The target is a cadherin domain of human Cadherin-23: HFFDTYLLISEDTPVGSSVTQLLAQDMDNDPLVFGVSGEEASRFFAVEPDTGVVWLRQPLDRETKSEFTVEFSVSDHQGVITRKVNIQVGDVNDNAPTF

The starting antibody Fv has heavy (H:) and light (L:) chains, each numbered sequentially: VH: EVQLVESGGGLVQPGGSLRLSCAASGFTFSLFYMNWVRQAPGKGLEWVGEIKVKAFGYTTHYAESVKGRFTISRDDSKNSLYLQMNSLKTEDTAVYYCARFIRAGEIELGSKGLKEPWGQGTTVTVSS VL: DIVMTQTPLSLSVTPGQPASISCKSSQSLLENNGKTGLNWVLQKPGQSPQRLIYEASNRDSGVPDRFSGSGSGTDFTLKISRVEAEDVGVYYCMQSLGLPTFGQGTKLEIK

Co-folded model of the target and the binder:
Amino acid sequence: HFFDTYLLISEDTPVGSSVTQLLAQDMDNDPLVFGVSGEEASRFFAVEPDTGVVWLRQPLDRETKSEFTVEFSVSDHQGVITRKVNIQVGDVNDNAPTF
Amino acid sequence: EVQLVESGGGLVQPGGSLRLSCAASGFTFSLFYMNWVRQAPGKGLEWVGEIKVKAFGYTTHYAESVKGRFTISRDDSKNSLYLQMNSLKTEDTAVYYCARFIRAGEIELGSKGLKEPWGQGTTVTVSS
Amino acid sequence: DIVMTQTPLSLSVTPGQPASISCKSSQSLLENNGKTGLNWVLQKPGQSPQRLIYEASNRDSGVPDRFSGSGSGTDFTLKISRVEAEDVGVYYCMQSLGLPTFGQGTKLEIK
């Protein structure tokens, strides 16, 4: 399992919903820019660059695609940190709104 | 460098009102949910409420013991968190802390273990 | 609301001896991203609370390695392998899965 970092999202999640928030602490207090990379990931998920909020752009269908490997990023003037997140599509909304 | 500083505590009669403030510095305040926690004399910590961020509509949630009487707000342009307390009761007597808590559902990039600072607290005494 | 139950509520320990504090939650603290939303917080006498352990087992920066957290699901433990005088205070477990809630606290004293 790929397994320190995954996210379960219900297939019923409405387009435009926030699904998580990316967080980082910049030791130099430089402005941070959050993002997502990959053509497929970008079609389904968007990242608000100044807040790290992740939004769903297209409907999810577990039978069509039940998981995504999504690379999120945060950058400043000096460098970029990335993290791959496995986003799994479930048929039950078992998340409380914690984002 | 990350700091939270509460103010506005004092002595107030039952049924009165008081407004607490929390000034934040050293982090991007607008990105983080903020919380109030209180501690009655000689008692444990009791969560009071939270306020989310702009992207989630600044939604608030409250402990049942204060719901309907307390209102949390924030001003991101001033890096400030507020607690408006109305209809105060003697059981509201406590030290009030503001705190930044990180939810398990959020995804940290880079260094793990974002700090969860607490302020020094401000004392509210509700007494005749 | 997720109820957090600590035992014991009070603990008196000879310096140099181990201490163990249990915390149980009314429901699993495992989040959909694989993290466990369980923290340990220490409030030393006259001070504000400070986090010691996050995600059940990770020590915060500056926390001595004699502190360790363990557990999963609903059962969690904080251990101090060798208690020192500076460890006195009240220890709280706190969940961050949903709206935060705290255990009742465990007062640690030196005897």

Every structure and binding outcome here comes from computational prediction, and none has been measured.

The first variant carries L:p.Gly34Met in CDR-L1 and is predicted to stabilize the complex greatly. Glycine only grazes the target's Tyr6, whereas methionine lies against Tyr6, Leu7 and Pro97 (target residues carry no prefix). Its flexible, nonpolar side chain probably covers a hydrophobic patch that glycine leaves open. L:Asn33 also meets Tyr6, and H:Arg103 gains a hydrogen bond to Thr98. This variant becomes the incumbent, the design on which further edits are made and judged.

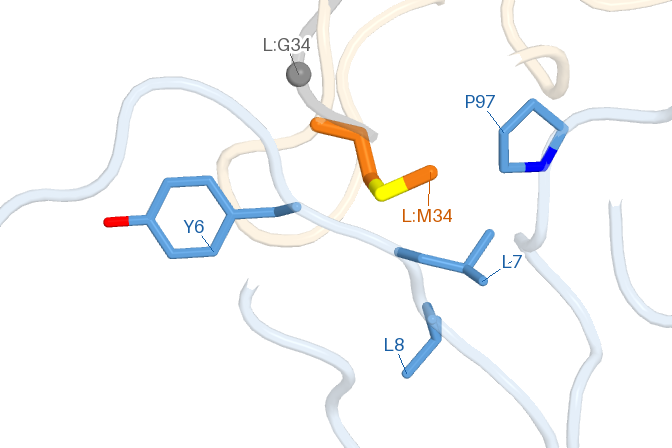
L:p.Gly34Met beside target Tyr6, Leu7 and Pro97, with the old residue gray, the new one orange and the target's blue. The close-ups each come from a single predicted structure, whose polar contacts are dashed; the text counts only contacts that most of the models share.

Combining H:p.Arg103His, H:p.Leu109His and H:p.Gly110Asp in CDR-H3 is expected to reduce affinity sharply. In the incumbent, H:Arg103 hydrogen-bonds to Thr98 and the H:Gly110 backbone to Arg83, while H:Leu109 nestles among Leu22, Phe34, Ser73 and Val74 and pairs its backbone with Leu23. The variant cannot be placed reliably, so its contacts are unknown. A polar histidine may suit the leucine's greasy pocket poorly, but any of the three edits could be responsible. None is kept.

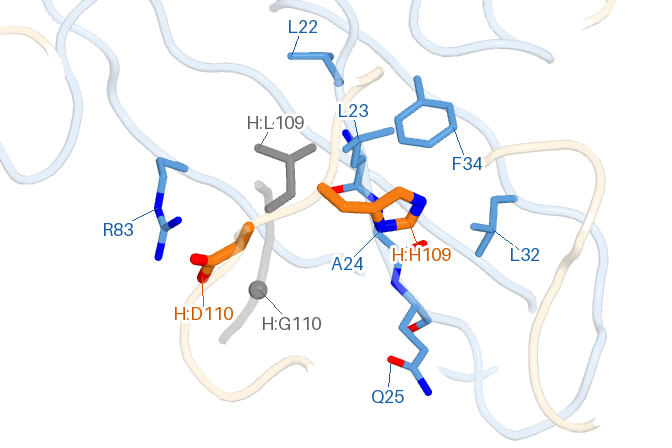
H:p.Leu109His and H:p.Gly110Asp overlaid on the incumbent's pose, near target Leu22, Phe34 and Arg83.

With H:p.Leu31Ile in CDR-H1, H:p.Gly105Asn in CDR-H3 and L:p.Glu31His in CDR-L1, the Fv is expected to be a much weaker binder. H:Ile31 preserves the contacts with Gln21 and Thr51 and adds Phe34. H:Asn105 retains glycine's backbone hydrogen bond to Thr20 but loses the one to Thr98, and L:His31 trades packing against Asn95 for a glancing contact with Asp94. H:Tyr33 and H:Phe56 also let go of Phe99. A looser hold on the target's C-terminal stretch may be the cost, and the incumbent stays.

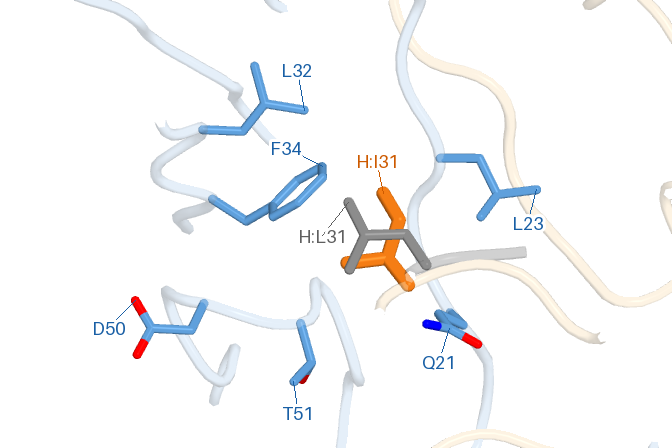
H:p.Leu31Ile with target Gln21, Phe34 and Thr51.

On its own, H:p.Ile107Tyr in CDR-H3 is predicted to destabilize the complex severely. Isoleucine fits among Thr5, Thr20, Leu22 and Val85, and its backbone pairs with Gln21 and Leu23 like an added strand. No trustworthy pose emerges for tyrosine, whose large, hydroxyl-tipped ring plausibly crowds the site and upsets that pairing. Isoleucine is retained.

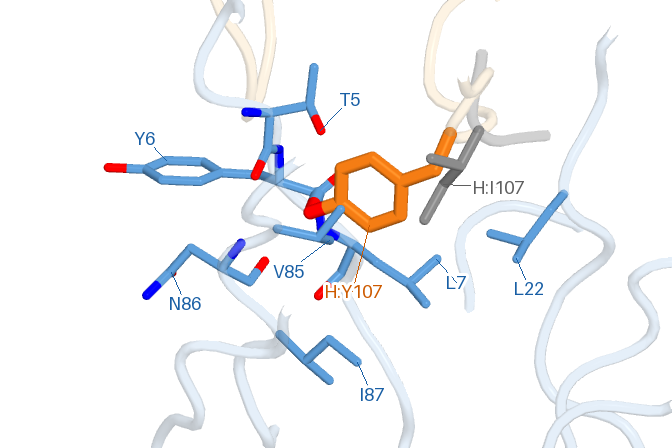
H:p.Ile107Tyr with target Thr5, Leu22 and Val85.

Farther along CDR-H3, H:p.Gly113Pro is expected to leave affinity about the same. Neither residue makes a lasting contact with the target, and the loop apparently tolerates proline's stiffer backbone. The edit is not carried forward.

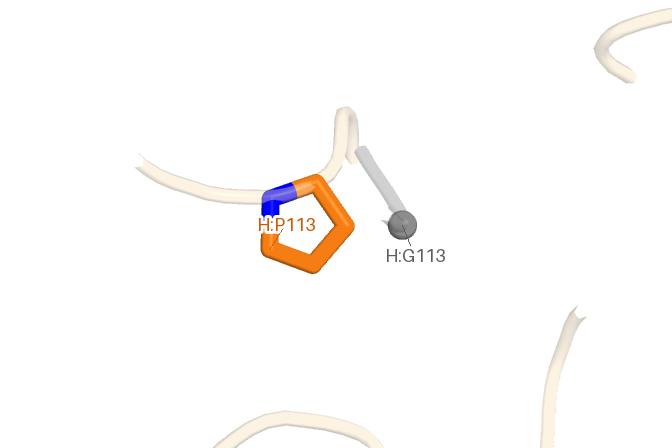
H:p.Gly113Pro, with no target residue near enough to draw.

The next variant joins H:p.Ala104Pro in CDR-H3 to L:p.Glu31Ser and L:p.Met34Gly in CDR-L1, and is expected to be a weaker binder. H:Pro104 loses alanine's faint contact with Pro97, and L:Ser31 only skims Asn95, where glutamate packs. L:Gly34 makes a backbone hydrogen bond to Tyr6 but gives up methionine's packing on Tyr6, Leu7 and Pro97. New hydrogen bonds from L:Asn32 to Leu8 do not appear to compensate. Given the first variant, losing methionine is a likely cause, although the other edits may contribute. The incumbent stands.

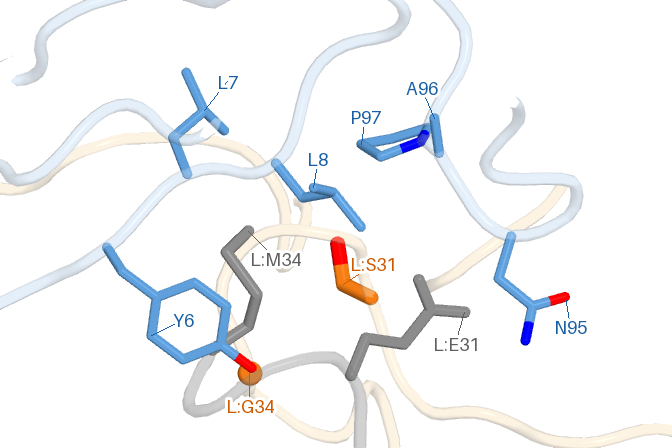
L:p.Met34Gly and L:p.Glu31Ser with target Tyr6, Leu7, Asn95 and Pro97.

Back in CDR-H3, H:p.Glu106Met is expected to enhance affinity. Glutamate rests against Leu23 alone, while methionine reaches both Leu23 and Phe99, and H:Arg103 adds a hydrogen bond to the Thr98 backbone. An uncharged side chain is probably easier to bury beside these hydrophobic residues than a carboxylate, which must give up favorable bonds to water. The edit joins the incumbent.

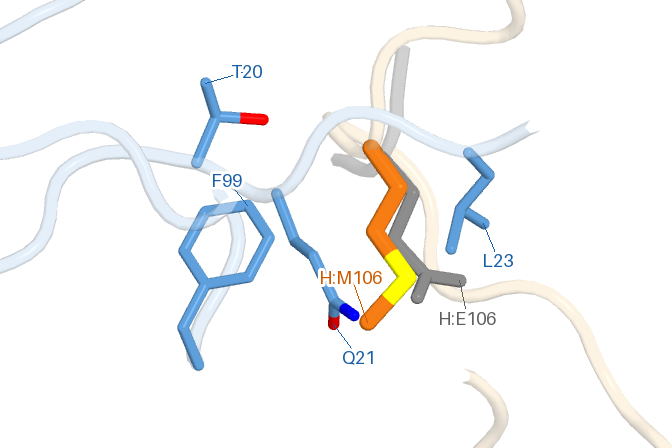
H:p.Glu106Met with target Leu23 and Phe99.

L:p.Asn32Asp in CDR-L1 is predicted to make little difference to the complex's stability. Neither the amide nor the acid engages the target steadily here. Elsewhere, H:Leu109 picks up Phe72 and the L:Ser28 backbone bonds to Asn95, while H:Ile107 loses Thr20. Asparagine stays.

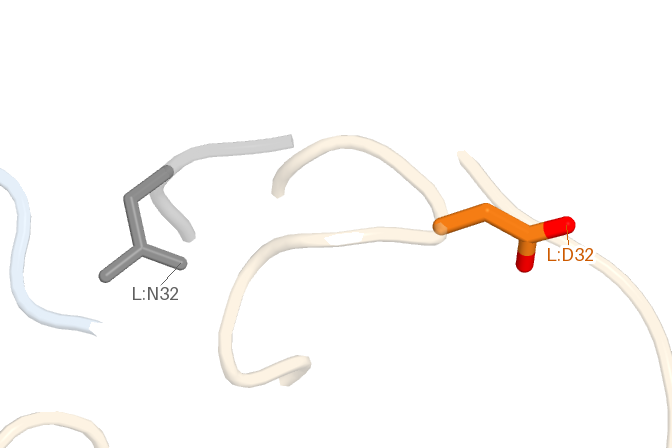
L:p.Asn32Asp, with the earlier binder overlaid on the new pose and no target residue in range.

A variant with H:p.Ile107Met in CDR-H3 is predicted to destabilize the complex. Methionine maintains the backbone pairing and the contacts with Thr5, Leu22 and Val85, exchanging Thr20 for Phe72. Meanwhile, H:Lys112 loses its hold on Asp4 and its packing against Arg83. Taken with the tyrosine result, this suggests that hydrophobicity is not enough and that isoleucine's compact, branched shape matters. The edit is dropped.

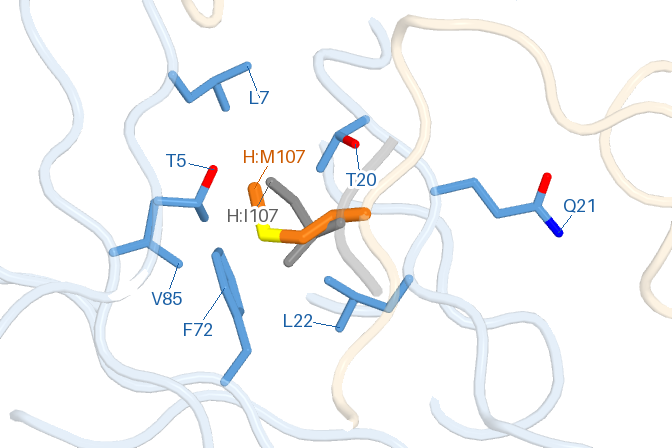
H:p.Ile107Met with target Thr20, Leu22, Phe72 and Val85.

Together, H:p.Ser30Arg and H:p.Tyr33Trp in CDR-H1 and H:p.Phe56Leu in CDR-H2 are expected to give a stronger binder. H:Arg30 reaches the Asp50 backbone, where serine has no steady partner. H:Trp33 turns tyrosine's marginal contacts into a hydrogen bond with Gln21 and packing against Phe99, a double role that suits an indole ring. H:Leu56 keeps Val53 and trades Ser18 for Phe99. H:Arg100 also gains a salt bridge to Asp26, though H:Arg103 loses its hydrogen bonds to Thr98. Better enclosure of Phe99 and the new polar contacts may explain the gain, but no edit can be credited alone. All three enter the incumbent.

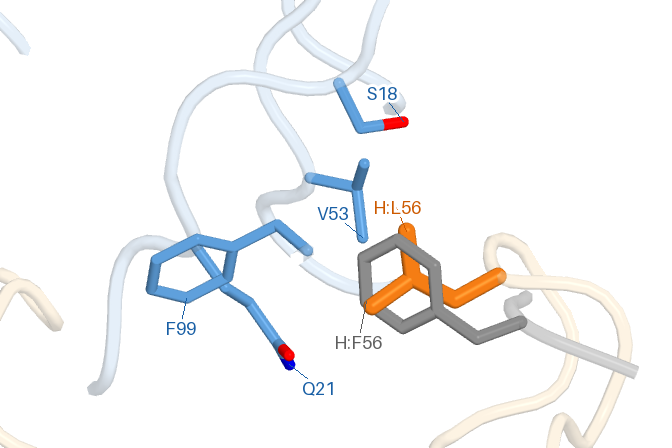
H:p.Phe56Leu with target Ser18, Val53 and Phe99.

Tried alone, H:p.Leu31Ile leaves predicted affinity essentially unchanged. Both isomers bond to Gln21 through the backbone and lie against Phe34 and Thr51, and isoleucine's extra contact with Leu23 brings no clear benefit. This points toward H:p.Gly105Asn or L:p.Glu31His as the source of the earlier loss, although the surrounding design has since changed. Leucine remains.

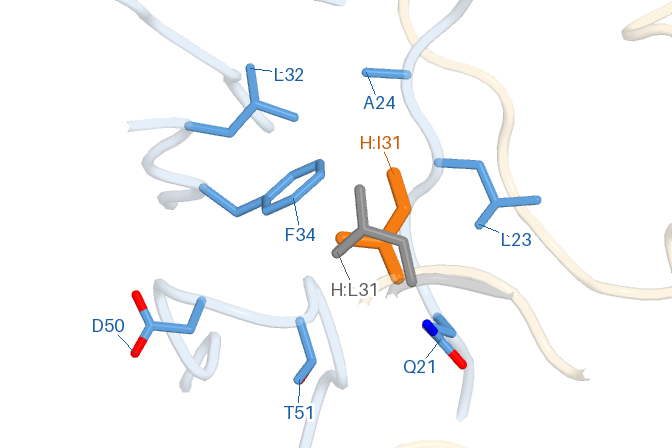
H:p.Leu31Ile with target Gln21, Leu23, Phe34 and Thr51.

With H:p.Met106Thr in CDR-H3, the Fv is expected to bind about as well as before. Threonine holds on to Leu23 but does not reach Phe99. Methionine's advantage over glutamate may therefore owe more to removing the charge than to touching Phe99, which H:Trp33 and H:Leu56 now also cover. The incumbent keeps methionine.

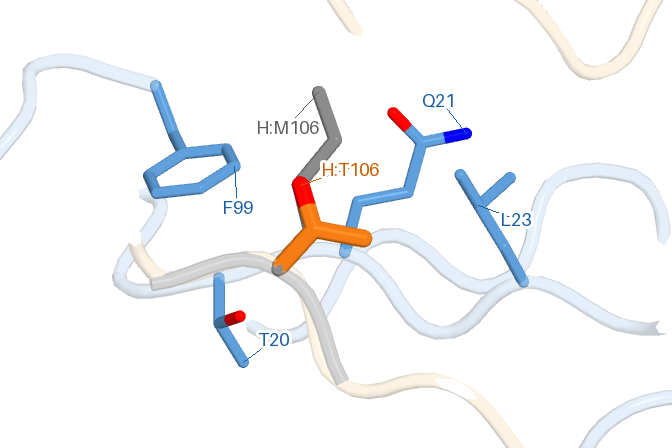
H:p.Met106Thr with target Leu23 and Phe99.

H:p.Ser111Asp, in the same loop, is predicted neither to stabilize nor to destabilize the complex. Serine has no consistent target contact and aspartate merely brushes Gln25, so the new charge probably stays in water. The edit is set aside.

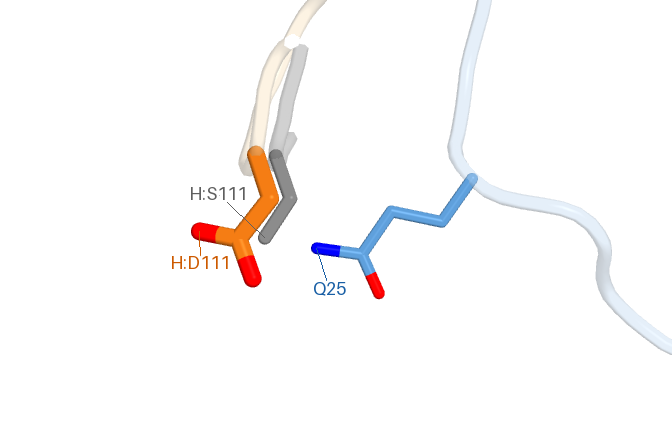
H:p.Ser111Asp with target Gln25.

Another variant combines H:p.Phe27Ile in CDR-H1 with L:p.Leu97Gln and L:p.Gly98Leu in CDR-L3, and its expected affinity is close to the incumbent's. H:Ile27 just reaches Asp26 and Asp28, where phenylalanine makes no regular contact. Packing against Asn95 passes from L:Leu97 to L:Leu98, leaving L:Gln97 only lightly engaged. One contact seems simply to replace another, and none of the edits is adopted.

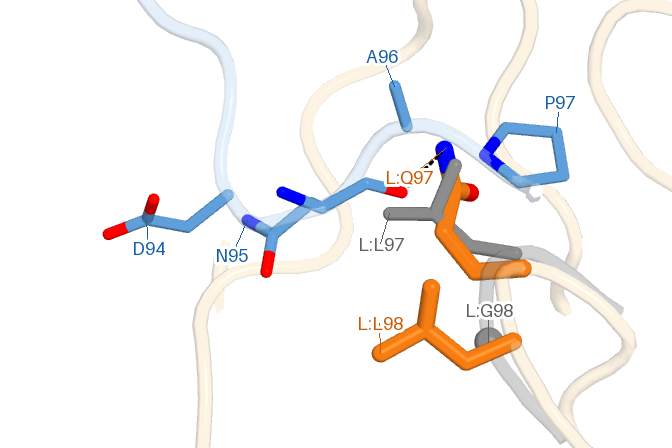
L:p.Leu97Gln and L:p.Gly98Leu with target Asn95 and Pro97.

Repeated on the current incumbent, H:p.Gly113Pro again has no appreciable effect on predicted stability. Neither residue settles against the target. Neighboring H:Lys112 loses hydrogen bonds to Asp4 and Thr5 but also escapes the like charge of Arg83, changes that may offset each other. Glycine is kept.

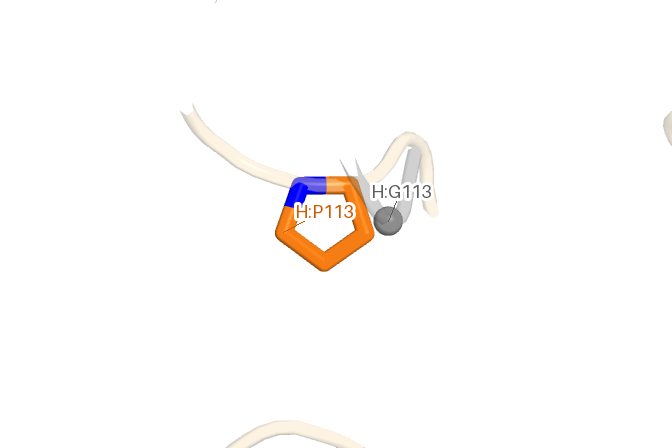
H:p.Gly113Pro in close-up, with no target residue within drawing distance.

The best design overall carries L:p.Gly34Met, H:p.Glu106Met, H:p.Ser30Arg, H:p.Tyr33Trp and H:p.Phe56Leu, and is expected to be a far stronger binder than the start: VH: EVQLVESGGGLVQPGGSLRLSCAASGFTFRLFWMNWVRQAPGKGLEWVGEIKVKALGYTTHYAESVKGRFTISRDDSKNSLYLQMNSLKTEDTAVYYCARFIRAGMIELGSKGLKEPWGQGTTVTVSS VL: DIVMTQTPLSLSVTPGQPASISCKSSQSLLENNMKTGLNWVLQKPGQSPQRLIYEASNRDSGVPDRFSGSGSGTDFTLKISRVEAEDVGVYYCMQSLGLPTFGQGTKLEIK

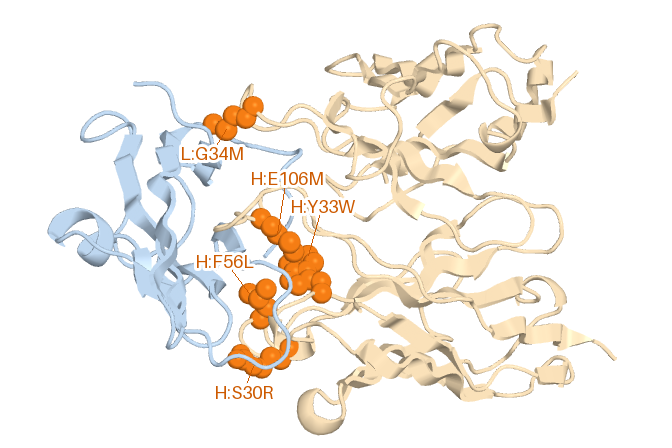
The whole final complex, with the target pale blue, the binder pale orange and side chains that differ from the start as orange spheres.

Against this target, the predictions favor a CDR-H3 that pairs its backbone with Gln21 and Leu23 and anchors itself with aliphatic side chains. H:Ile107 is preferred to both methionine and tyrosine. H:Leu109 in its hydrophobic pocket, and the hydrogen-bonding H:Gly105 and H:Gly110, also look worth preserving, though each is changed only alongside other edits.

Around that core, the predictions favor a nonpolar side chain such as L:Met34 against Tyr6, and an uncharged one, H:Met106 or H:Thr106, beside Leu23. H:Arg30, H:Trp33 and H:Leu56 are favored as a set, offering hydrogen bonds to Asp50 and Gln21 and hydrophobic cover for Val53 and Phe99. The substitutions tried at H:Leu31, H:Ser111, H:Gly113 and L:Asn32 matter little on their own. The choices to avoid are a bulky or flexible replacement for H:Ile107, glutamate in place of H:Met106, glycine in place of L:Met34 and, more tentatively, polar substitutions in the CDR-H3 core.